The target is a bacterial thioredoxin-like fold domain-containing protein.

Target sequence: MIIKILGPGCRNCRNLEKNTREALASLGIDAGIEAVTDYAQIAGYGLMQTPGLVVDGQLVLAGKVPSTEELTTILSSR

Starting nanobody, numbered sequentially along the chain: QVQLQESGGGLVQAGGSLRLSCAVSGSIFSIHYMGWYRQAPGKQREFVASIAIDQPDKYRDSVKGRFTISRDNAKNTVYLQMNSLKPEDTAVYYCNALVRLLDSDDFPNFYWGQGTQVTVSS

This is the structural model for those sequences.
């Protein structure tokens, strides 16, 4: 599982990363998280809002920072 | 709401020039990024040029030296000056912007224009 956080490094981007790490830990999943901050690369994913969460090359959410519990549900359904 | 309005496309002979414009309207606090992308029939959309408040101007290698991106902050408008046009530059050109709204919630949004056709004849 390869996870990318799309965004320019704002507070919401950091909070999304934090909650995603907590969700992965609760699921027992060992996955790397990469921050993508280059605006041109971010736009290439086709997201409508930042931050975005990409899981194994697919954009799964954008423009929100779900709770750790919500992210656990999102990540476990994949 | 934010709208992007593209203009300046058309038909031009090889070696000619066009100037594309993209005006951003709406309740805007700040524009973090503006970019041009293009898509030829049967191909994936590709990056052309960008301008951002905290990153250097960027160009696709194949247009570097021929295209110049610029911005008029007072008008919230980005321009793409396209010189020495070639038939391979034929595509629909899309404007893209990352915009923070006046009632900001720290979620800057991407907006896309509808595209403007550029056709370069040999």
């Amino acid at each position: 599982m390869i996870i990318k956080i799309l965004g320019p490094g704002c507070r919401n981007c950091r909070n999304l990363e934090k909650n995603t790490r907590e969700a992965l830990a609760s699921l027992g999943i060992d996955a790397g998280i990469e921050a993508v901050t280059d605006y041109a690369q971010i736009a290439g994913y086709g997201l409508m809002q930042t931050p975005g969460l990409v899981v194994d090359g697919q954009l799964v959410l954008a423009g929100k920072v779900p709770s750790t519990e919500e992210l656990t549900t999102i990540l476990s359904s994949r | 709401q934010v709208q992007l309005q593209e203009s300046g496309g058309g038909l031009v002979q090889a070696g000619g020039s066009l100037r594309l414009s993209c005006a951003v309207s709406g309740s805007i606090f700040s524009i973090h990024y503006m970019g041009w992308y293009r898509q030829a029939p049967g191909k994936q959309r590709e990056f052309v040029a960008s301008i951002a408040i905290d990153q250097p101007d960027k160009y696709r290698d194949s247009v570097k030296g021929r295209f110049t991106i610029s911005r008029d902050n007072a008008k919230n408008t980005v321009y793409l000056q396209m010189n020495s046009l070639k038939p391979e530059d034929t595509a629909v050109y899309y404007c893209n912007a990352l915009v923070r709204l006046l009632d900001s919630d720290d979620f800057p949004n991407f907006y896309w224009g509808q595209g403007t056709q550029v056709t370069v004849s040999s």

All structures and effects described here come from computational prediction and comparison of modelled interfaces, not from measurement.

## Trial 1: Positions 32, 33 and 105

Binder His32 changes to Phe, Tyr33 to Arg and Asp105 to Glu. In CDR1, Tyr33 packs against target Tyr39 and Ala40, while His32 grazes Tyr39. Asp105, in CDR3, grazes target Asn12. Together, the substitutions appear to compromise predicted binding. No reliable pose emerges, and no single change can be blamed.

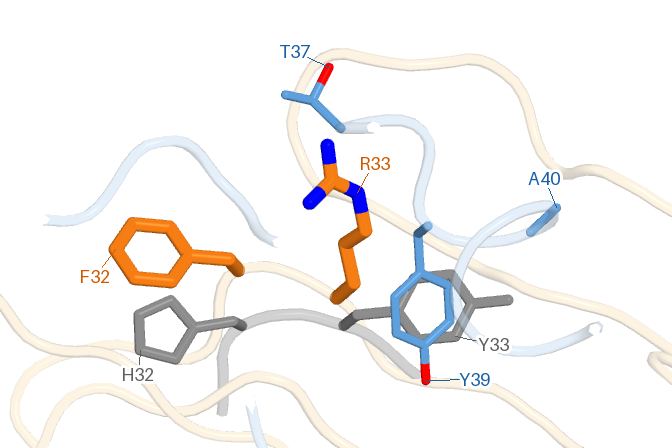
Tyr33 to Arg and His32 to Phe near target Thr37, Tyr39 and Ala40, with old side chains gray, new ones orange and target residues blue. Dashes in these pictures mark polar contacts in a single prediction; the discussion ignores those that don't recur across predictions.

## Trial 2: Position 33

Tyr33 to Phe removes the hydroxyl from the ring lying against target Tyr39 and Ala40. The computed effect on binding is about neutral, and the parent sequence stays. The hydroxyl may be dispensable, although the pose is too uncertain to confirm this.

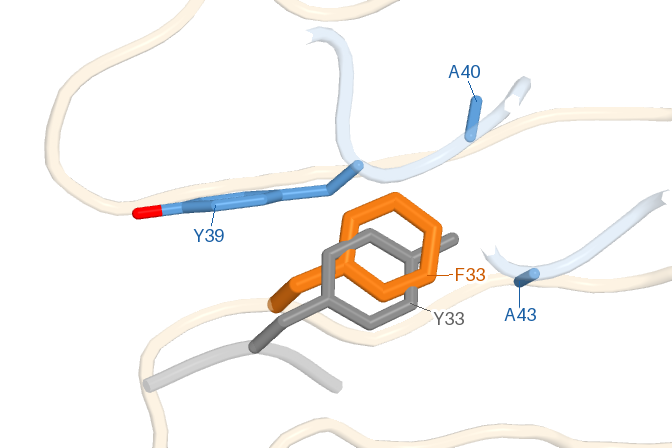
Tyr33 to Phe near target Tyr39, Ala40 and Ala43.

## Trial 3: Position 110

Phe110 to Val shrinks a CDR3 side chain that packs against target Ile42, Ala43 and Leu47, beside a backbone hydrogen bond to Met48. The variant is predicted to engage the target less strongly than the parent sequence. It has no dependable pose, but valine may be too small for this hydrophobic patch.

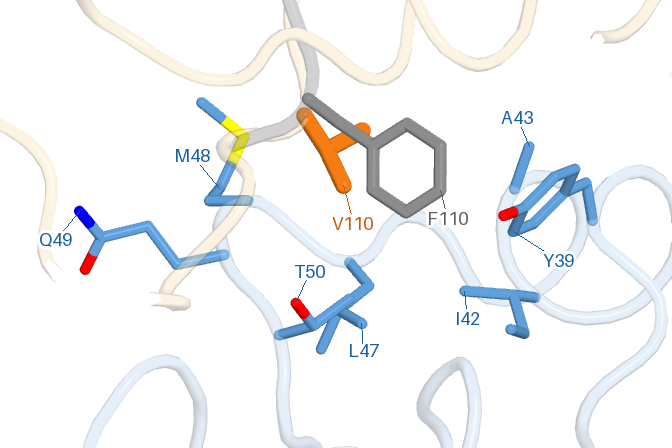
Phe110 to Val near target Ile42, Ala43, Leu47 and Met48.

## Trial 4: Position 105

Asp105 to Ser removes a charge at the fringe of target Asn12. In the model, the substitution appears neutral and is not retained. Serine makes no lasting contact, suggesting that the aspartate contributes little.

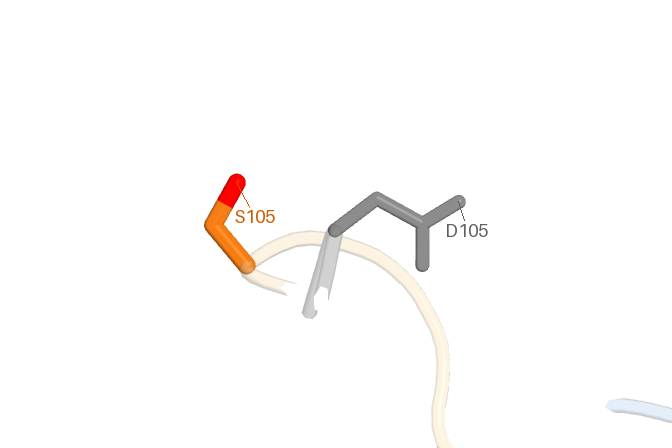
Asp105 to Ser, with no target residue close enough to draw.

## Trial 5: Position 110

Phe110 to Ile puts a branched aliphatic group in place of the ring on target Ile42, Ala43 and Leu47. The predicted effect on binding is negligible, so phenylalanine stays. Isoleucine packs against target Leu47 and Met48 and preserves the backbone bond. Its extra carbon relative to valine may provide just enough nonpolar surface.

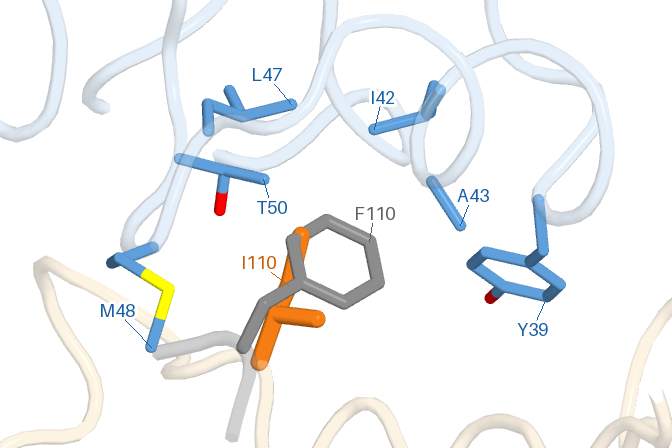
Phe110 to Ile near target Ile42, Ala43, Leu47 and Met48.

## Trial 6: Positions 105, 106 and 108

In CDR3, Asp105 changes to Asn, Asp106 to Leu and Pro108 to Asp. Asp105 skims target Asn12, the backbone of Asp106 hydrogen-bonds to it, and the backbone of Pro108 bonds to target Thr50. The variant is predicted to bind far more strongly and becomes the parent sequence.

Those backbone bonds persist, Asn105 adds its own to target Asn12, and binder Phe107 gains packing against target Gln49. Replacing proline and redistributing charge may let the loop settle more closely, but the credit belongs to the group.

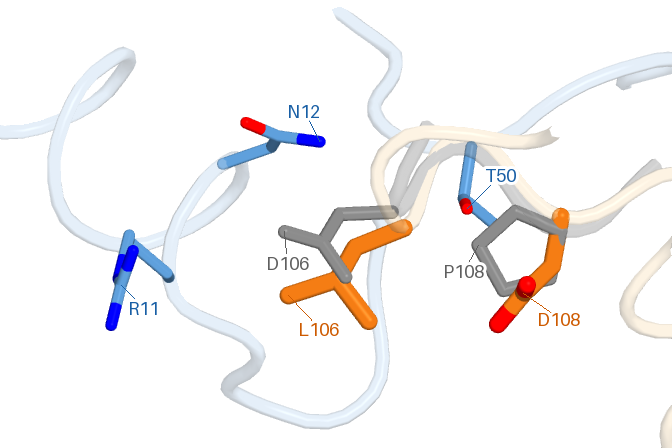
Pro108 to Asp and Asp106 to Leu near target Arg11, Asn12 and Thr50.

## Trial 7: Positions 54, 58 and 108

Asp54 changes to Phe, Lys58 to Thr and Asp108 to Leu. In CDR2, Asp54 packs against and hydrogen-bonds to target Tyr39, and Lys58 forms a salt bridge with target Asp38. Asp108 holds target Thr50 through its backbone. The combination appears to weaken modelled binding.

Neither new CDR2 residue makes steady contact, and binder Leu106 loses its bond to target Asn12. Leu108 keeps the Thr50 bonds and reaches target Pro8, while CDR1 gains some packing. The lost salt bridge is a plausible cost, though it is not isolated.

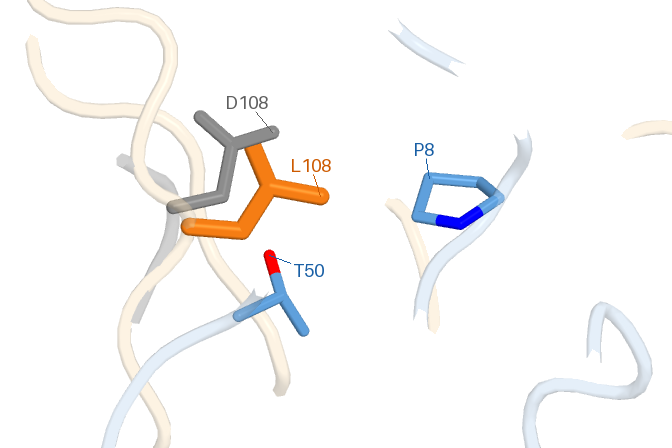
Asp108 to Leu near target Pro8 and Thr50.

## Trial 8: Position 54

Asp54 to Met replaces the carboxylate beside target Tyr39 with a flexible nonpolar chain. The computed effect on binding is favorable, and the substitution joins the parent sequence.

Methionine itself makes no stable contact. Instead, binder His32 packs against and hydrogen-bonds to target Tyr39, and binder Tyr33 reaches target Ala43, while framework Phe47 leaves target Ala40. The benefit is probably indirect, with removal of the aspartate letting CDR1 sit closer.

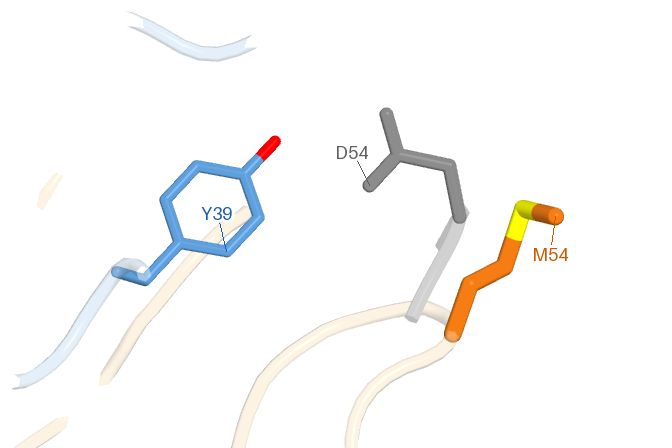
Asp54 to Met near target Tyr39.

## Trial 9: Positions 50, 53 and 106

Ser50 changes to Pro, Ile53 to Phe and Leu106 to Gln. In CDR2, Ser50 brushes target Ala40 and Ile53 packs against target Tyr39. Leu106 rests on target Cys10, with its backbone bonded to Asn12. The variant is predicted to bind far less strongly than the parent sequence.

Pro50 and Phe53 make no steady contact, and Gln106 keeps only the backbone bond. Binder Phe47 returns to target Ala40, but His32 loses its hydrogen bond and Tyr33 leaves both target alanines. Proline or the bulkier ring may distort CDR2 and displace neighboring CDR1.

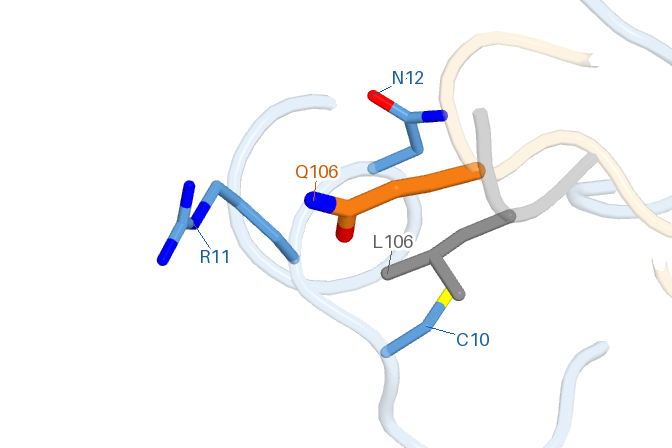
Leu106 to Gln near target Cys10, Arg11 and Asn12.

## Trial 10: Position 106

Leu106 to Gly deletes the side chain resting on target Cys10. Predicted binding appears essentially unchanged, and leucine stays. Glycine keeps the backbone bond to target Asn12, although binder His32 and Asp108 each lose a hydrogen bond. The main chain seems to matter more here than leucine's packing.

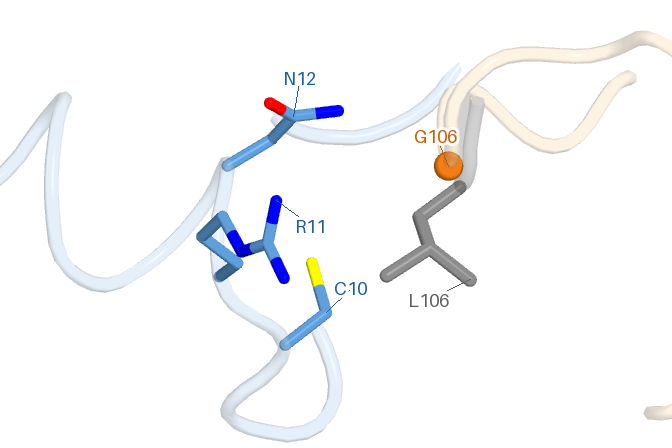
Leu106 to Gly near target Cys10, Arg11 and Asn12.

## Trial 11: Position 107

Phe107 to Asn puts a small amide in place of a ring packed among target Asn12, Gln49, Pro51, Gly63, Lys64 and Val65. The computed effect on binding is strongly unfavorable.

Asparagine hydrogen-bonds to target Asn12 and the Gly63 backbone, but retains packing only with Gln49. Binder Asn105 and His32 also lose hydrogen bonds. The new polar contacts apparently cannot replace a broad buried ring that may also steady the loop.

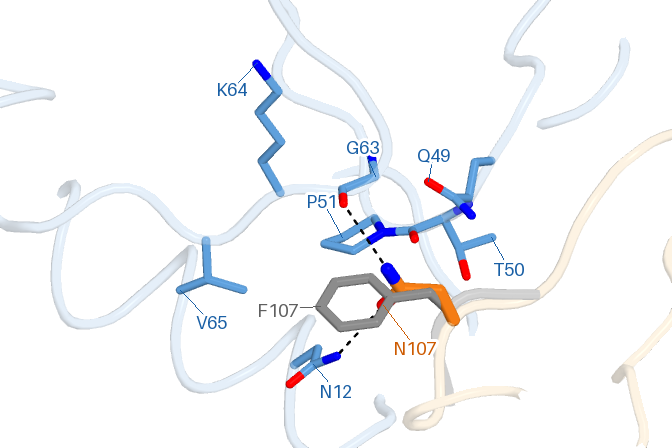
Phe107 to Asn near target Asn12, Gln49, Pro51, Gly63, Lys64 and Val65.

## Trial 12: Position 109

Asn109 to Thr alters a CDR3 residue that packs against and hydrogen-bonds to target Gln49. The variant is predicted to engage the target more strongly and becomes the parent sequence. Threonine makes the same contacts, so these do not explain the gain. Its beta branch may favor an extended backbone between binder residues 108 and 110, which both pair with the target's main chain.

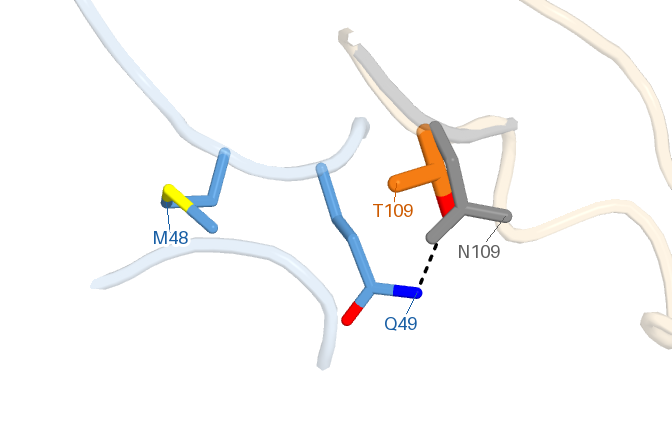
Asn109 to Thr near target Met48 and Gln49.

## Trial 13: Positions 32, 58 and 107

His32 changes to Leu, Lys58 to Glu and Phe107 to Gln. His32 bonds to target Tyr39, Lys58 pairs with target Asp38, and Phe107 fills the site around target Pro51 and Val65. The set appears to compromise predicted binding severely.

Leu32 keeps its packing but loses the hydrogen bond, and Glu58 places a like charge beside target Asp38. Gln107 contacts only target Gln49 and the Gly63 backbone, while binder residues 105 and 106 release target Asn12. Repulsion and lost packing probably both contribute.

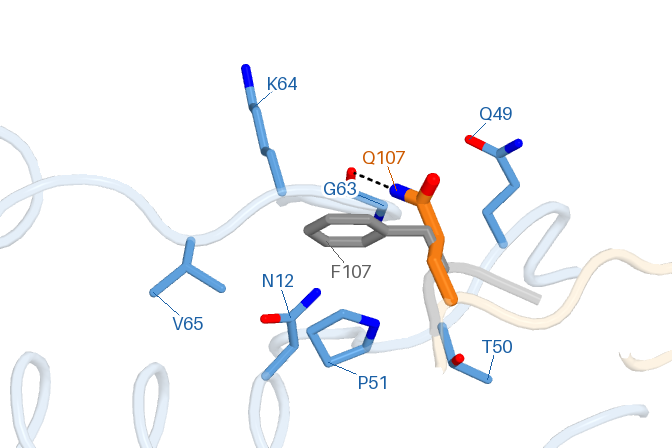
Phe107 to Gln near target Asn12, Gln49, Pro51, Gly63, Lys64 and Val65.

## Trial 14: Positions 53, 96 and 108

Ile53 changes to Ser, Asn96 to Tyr and Asp108 to Val. Ile53 packs against target Tyr39, Asn96 at the base of CDR3 grazes target Ala43, and the Asp108 backbone bonds to target Thr50. The modelled effect on binding is markedly unfavorable. With no trustworthy pose, the cause remains unresolved.

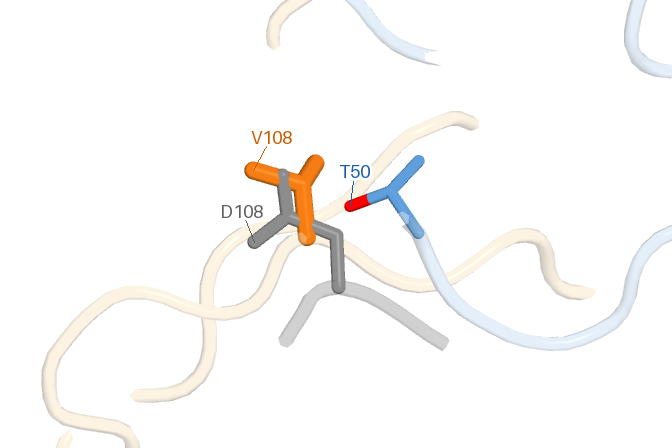
Asp108 to Val near target Thr50.

## Trial 15: Position 106

Leu106 to Ile moves the branch point of a residue that now packs against target Cys10 and Arg11 and bonds through its backbone to Asn12. The variant is predicted to bind less strongly than the parent sequence.

Isoleucine makes no steady contact, binder Asn105 loses target Asn12, and binder Phe107 loses target Val65. Since glycine is tolerated, lost packing alone is an unlikely cause. Branching next to the backbone may instead disturb the loop's shape.

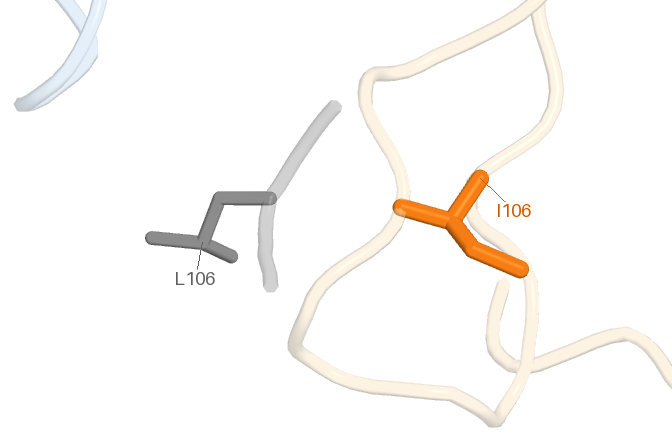
Leu106 to Ile, with the old binder laid onto the new pose and no target residue close enough to draw.

## Trial 16: Position 110

Phe110 to Met substitutes a flexible chain for the ring on target Ile42, Ala43, Leu47 and Met48. This appears to weaken predicted binding. Methionine keeps the backbone bond but packs only against target Ala43 and Met48, and the packing on target Gln49 passes from binder Thr109 to Phe107. A slender chain may fill the patch less well than phenylalanine or isoleucine.

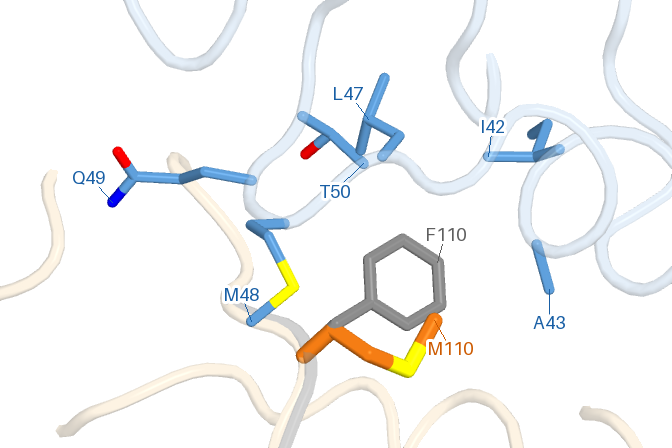
Phe110 to Met near target Ile42, Ala43, Leu47 and Met48.

## Trial 17: Position 110

Phe110 to Trp enlarges the ring on the same hydrophobic patch. The computed effect on binding is unfavorable. Tryptophan retains the backbone bond and the packing against target Ala43, Leu47 and Met48, but misses Ile42. Isoleucine also misses it without penalty, so the indole's bulk is the likelier problem.

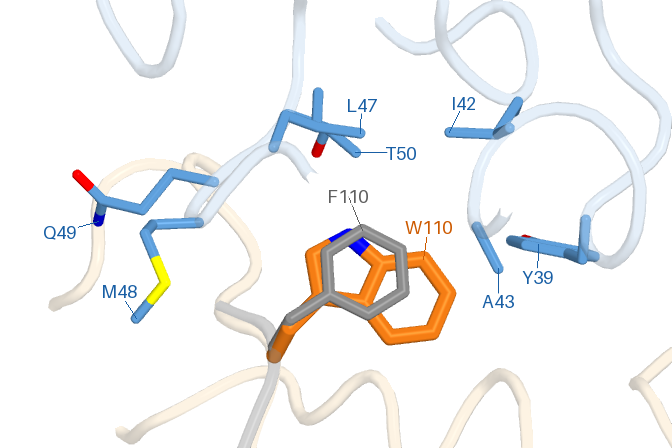
Phe110 to Trp near target Ile42, Ala43, Leu47 and Met48.

## Trial 18: Position 108

Asp108 to Glu lengthens a residue whose backbone bonds to target Thr50. The variant is predicted to engage the target less strongly than the parent sequence. Glutamate keeps those bonds and adds a side-chain bond to Thr50, but binder Leu106 loses target Arg11 and Asn12. The extra bond may come at the price of shifting the loop.

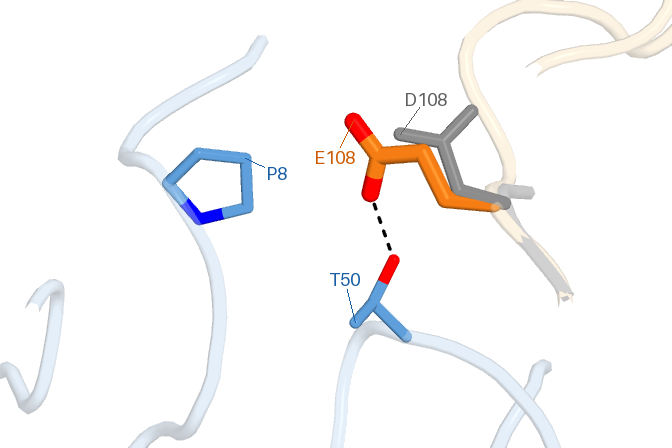
Asp108 to Glu near target Pro8 and Thr50.

## The resulting design

The best design is that of trial 12, carrying Asp54 to Met, Asp105 to Asn, Asp106 to Leu, Pro108 to Asp and Asn109 to Thr. It has a confidently modelled interface and is predicted to bind far better than the starting nanobody.

Final sequence: QVQLQESGGGLVQAGGSLRLSCAVSGSIFSIHYMGWYRQAPGKQREFVASIAIMQPDKYRDSVKGRFTISRDNAKNTVYLQMNSLKPEDTAVYYCNALVRLLDSNLFDTFYWGQGTQVTVSS

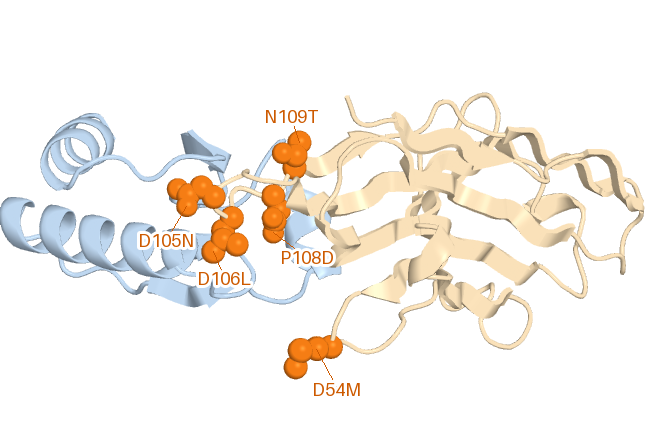
The final complex, with the target pale blue, the binder pale orange and side chains that differ from the start as orange spheres.

## What the predictions favor

The predictions favor a CDR3 whose backbone bonds to target Asn12 through residues 105 and 106, to Thr50 through 108, and to Met48 through 110. Binder Phe107 supplies a broad nonpolar ring against target Pro51 and Val65. Position 110 suits a medium-sized hydrophobe, with phenylalanine retained and isoleucine comparable in the starting sequence. Threonine is preferred to asparagine at 109, and aspartate to glutamate at 108.

Elsewhere, the favored arrangement surrounds target Tyr39 with binder His32, Tyr33, Ala52, Ile53, Gln55 and Leu98, and has methionine rather than aspartate at 54. Binder Lys58 complements target Asp38, although it is never tested alone.

The predictions argue against amides at 107, isoleucine at 106, and valine, methionine or tryptophan at 110. A negative charge at 58 is also suspect. Extra side-chain hydrogen bonds are not favored when they cost hydrophobic packing or the loop's backbone contacts.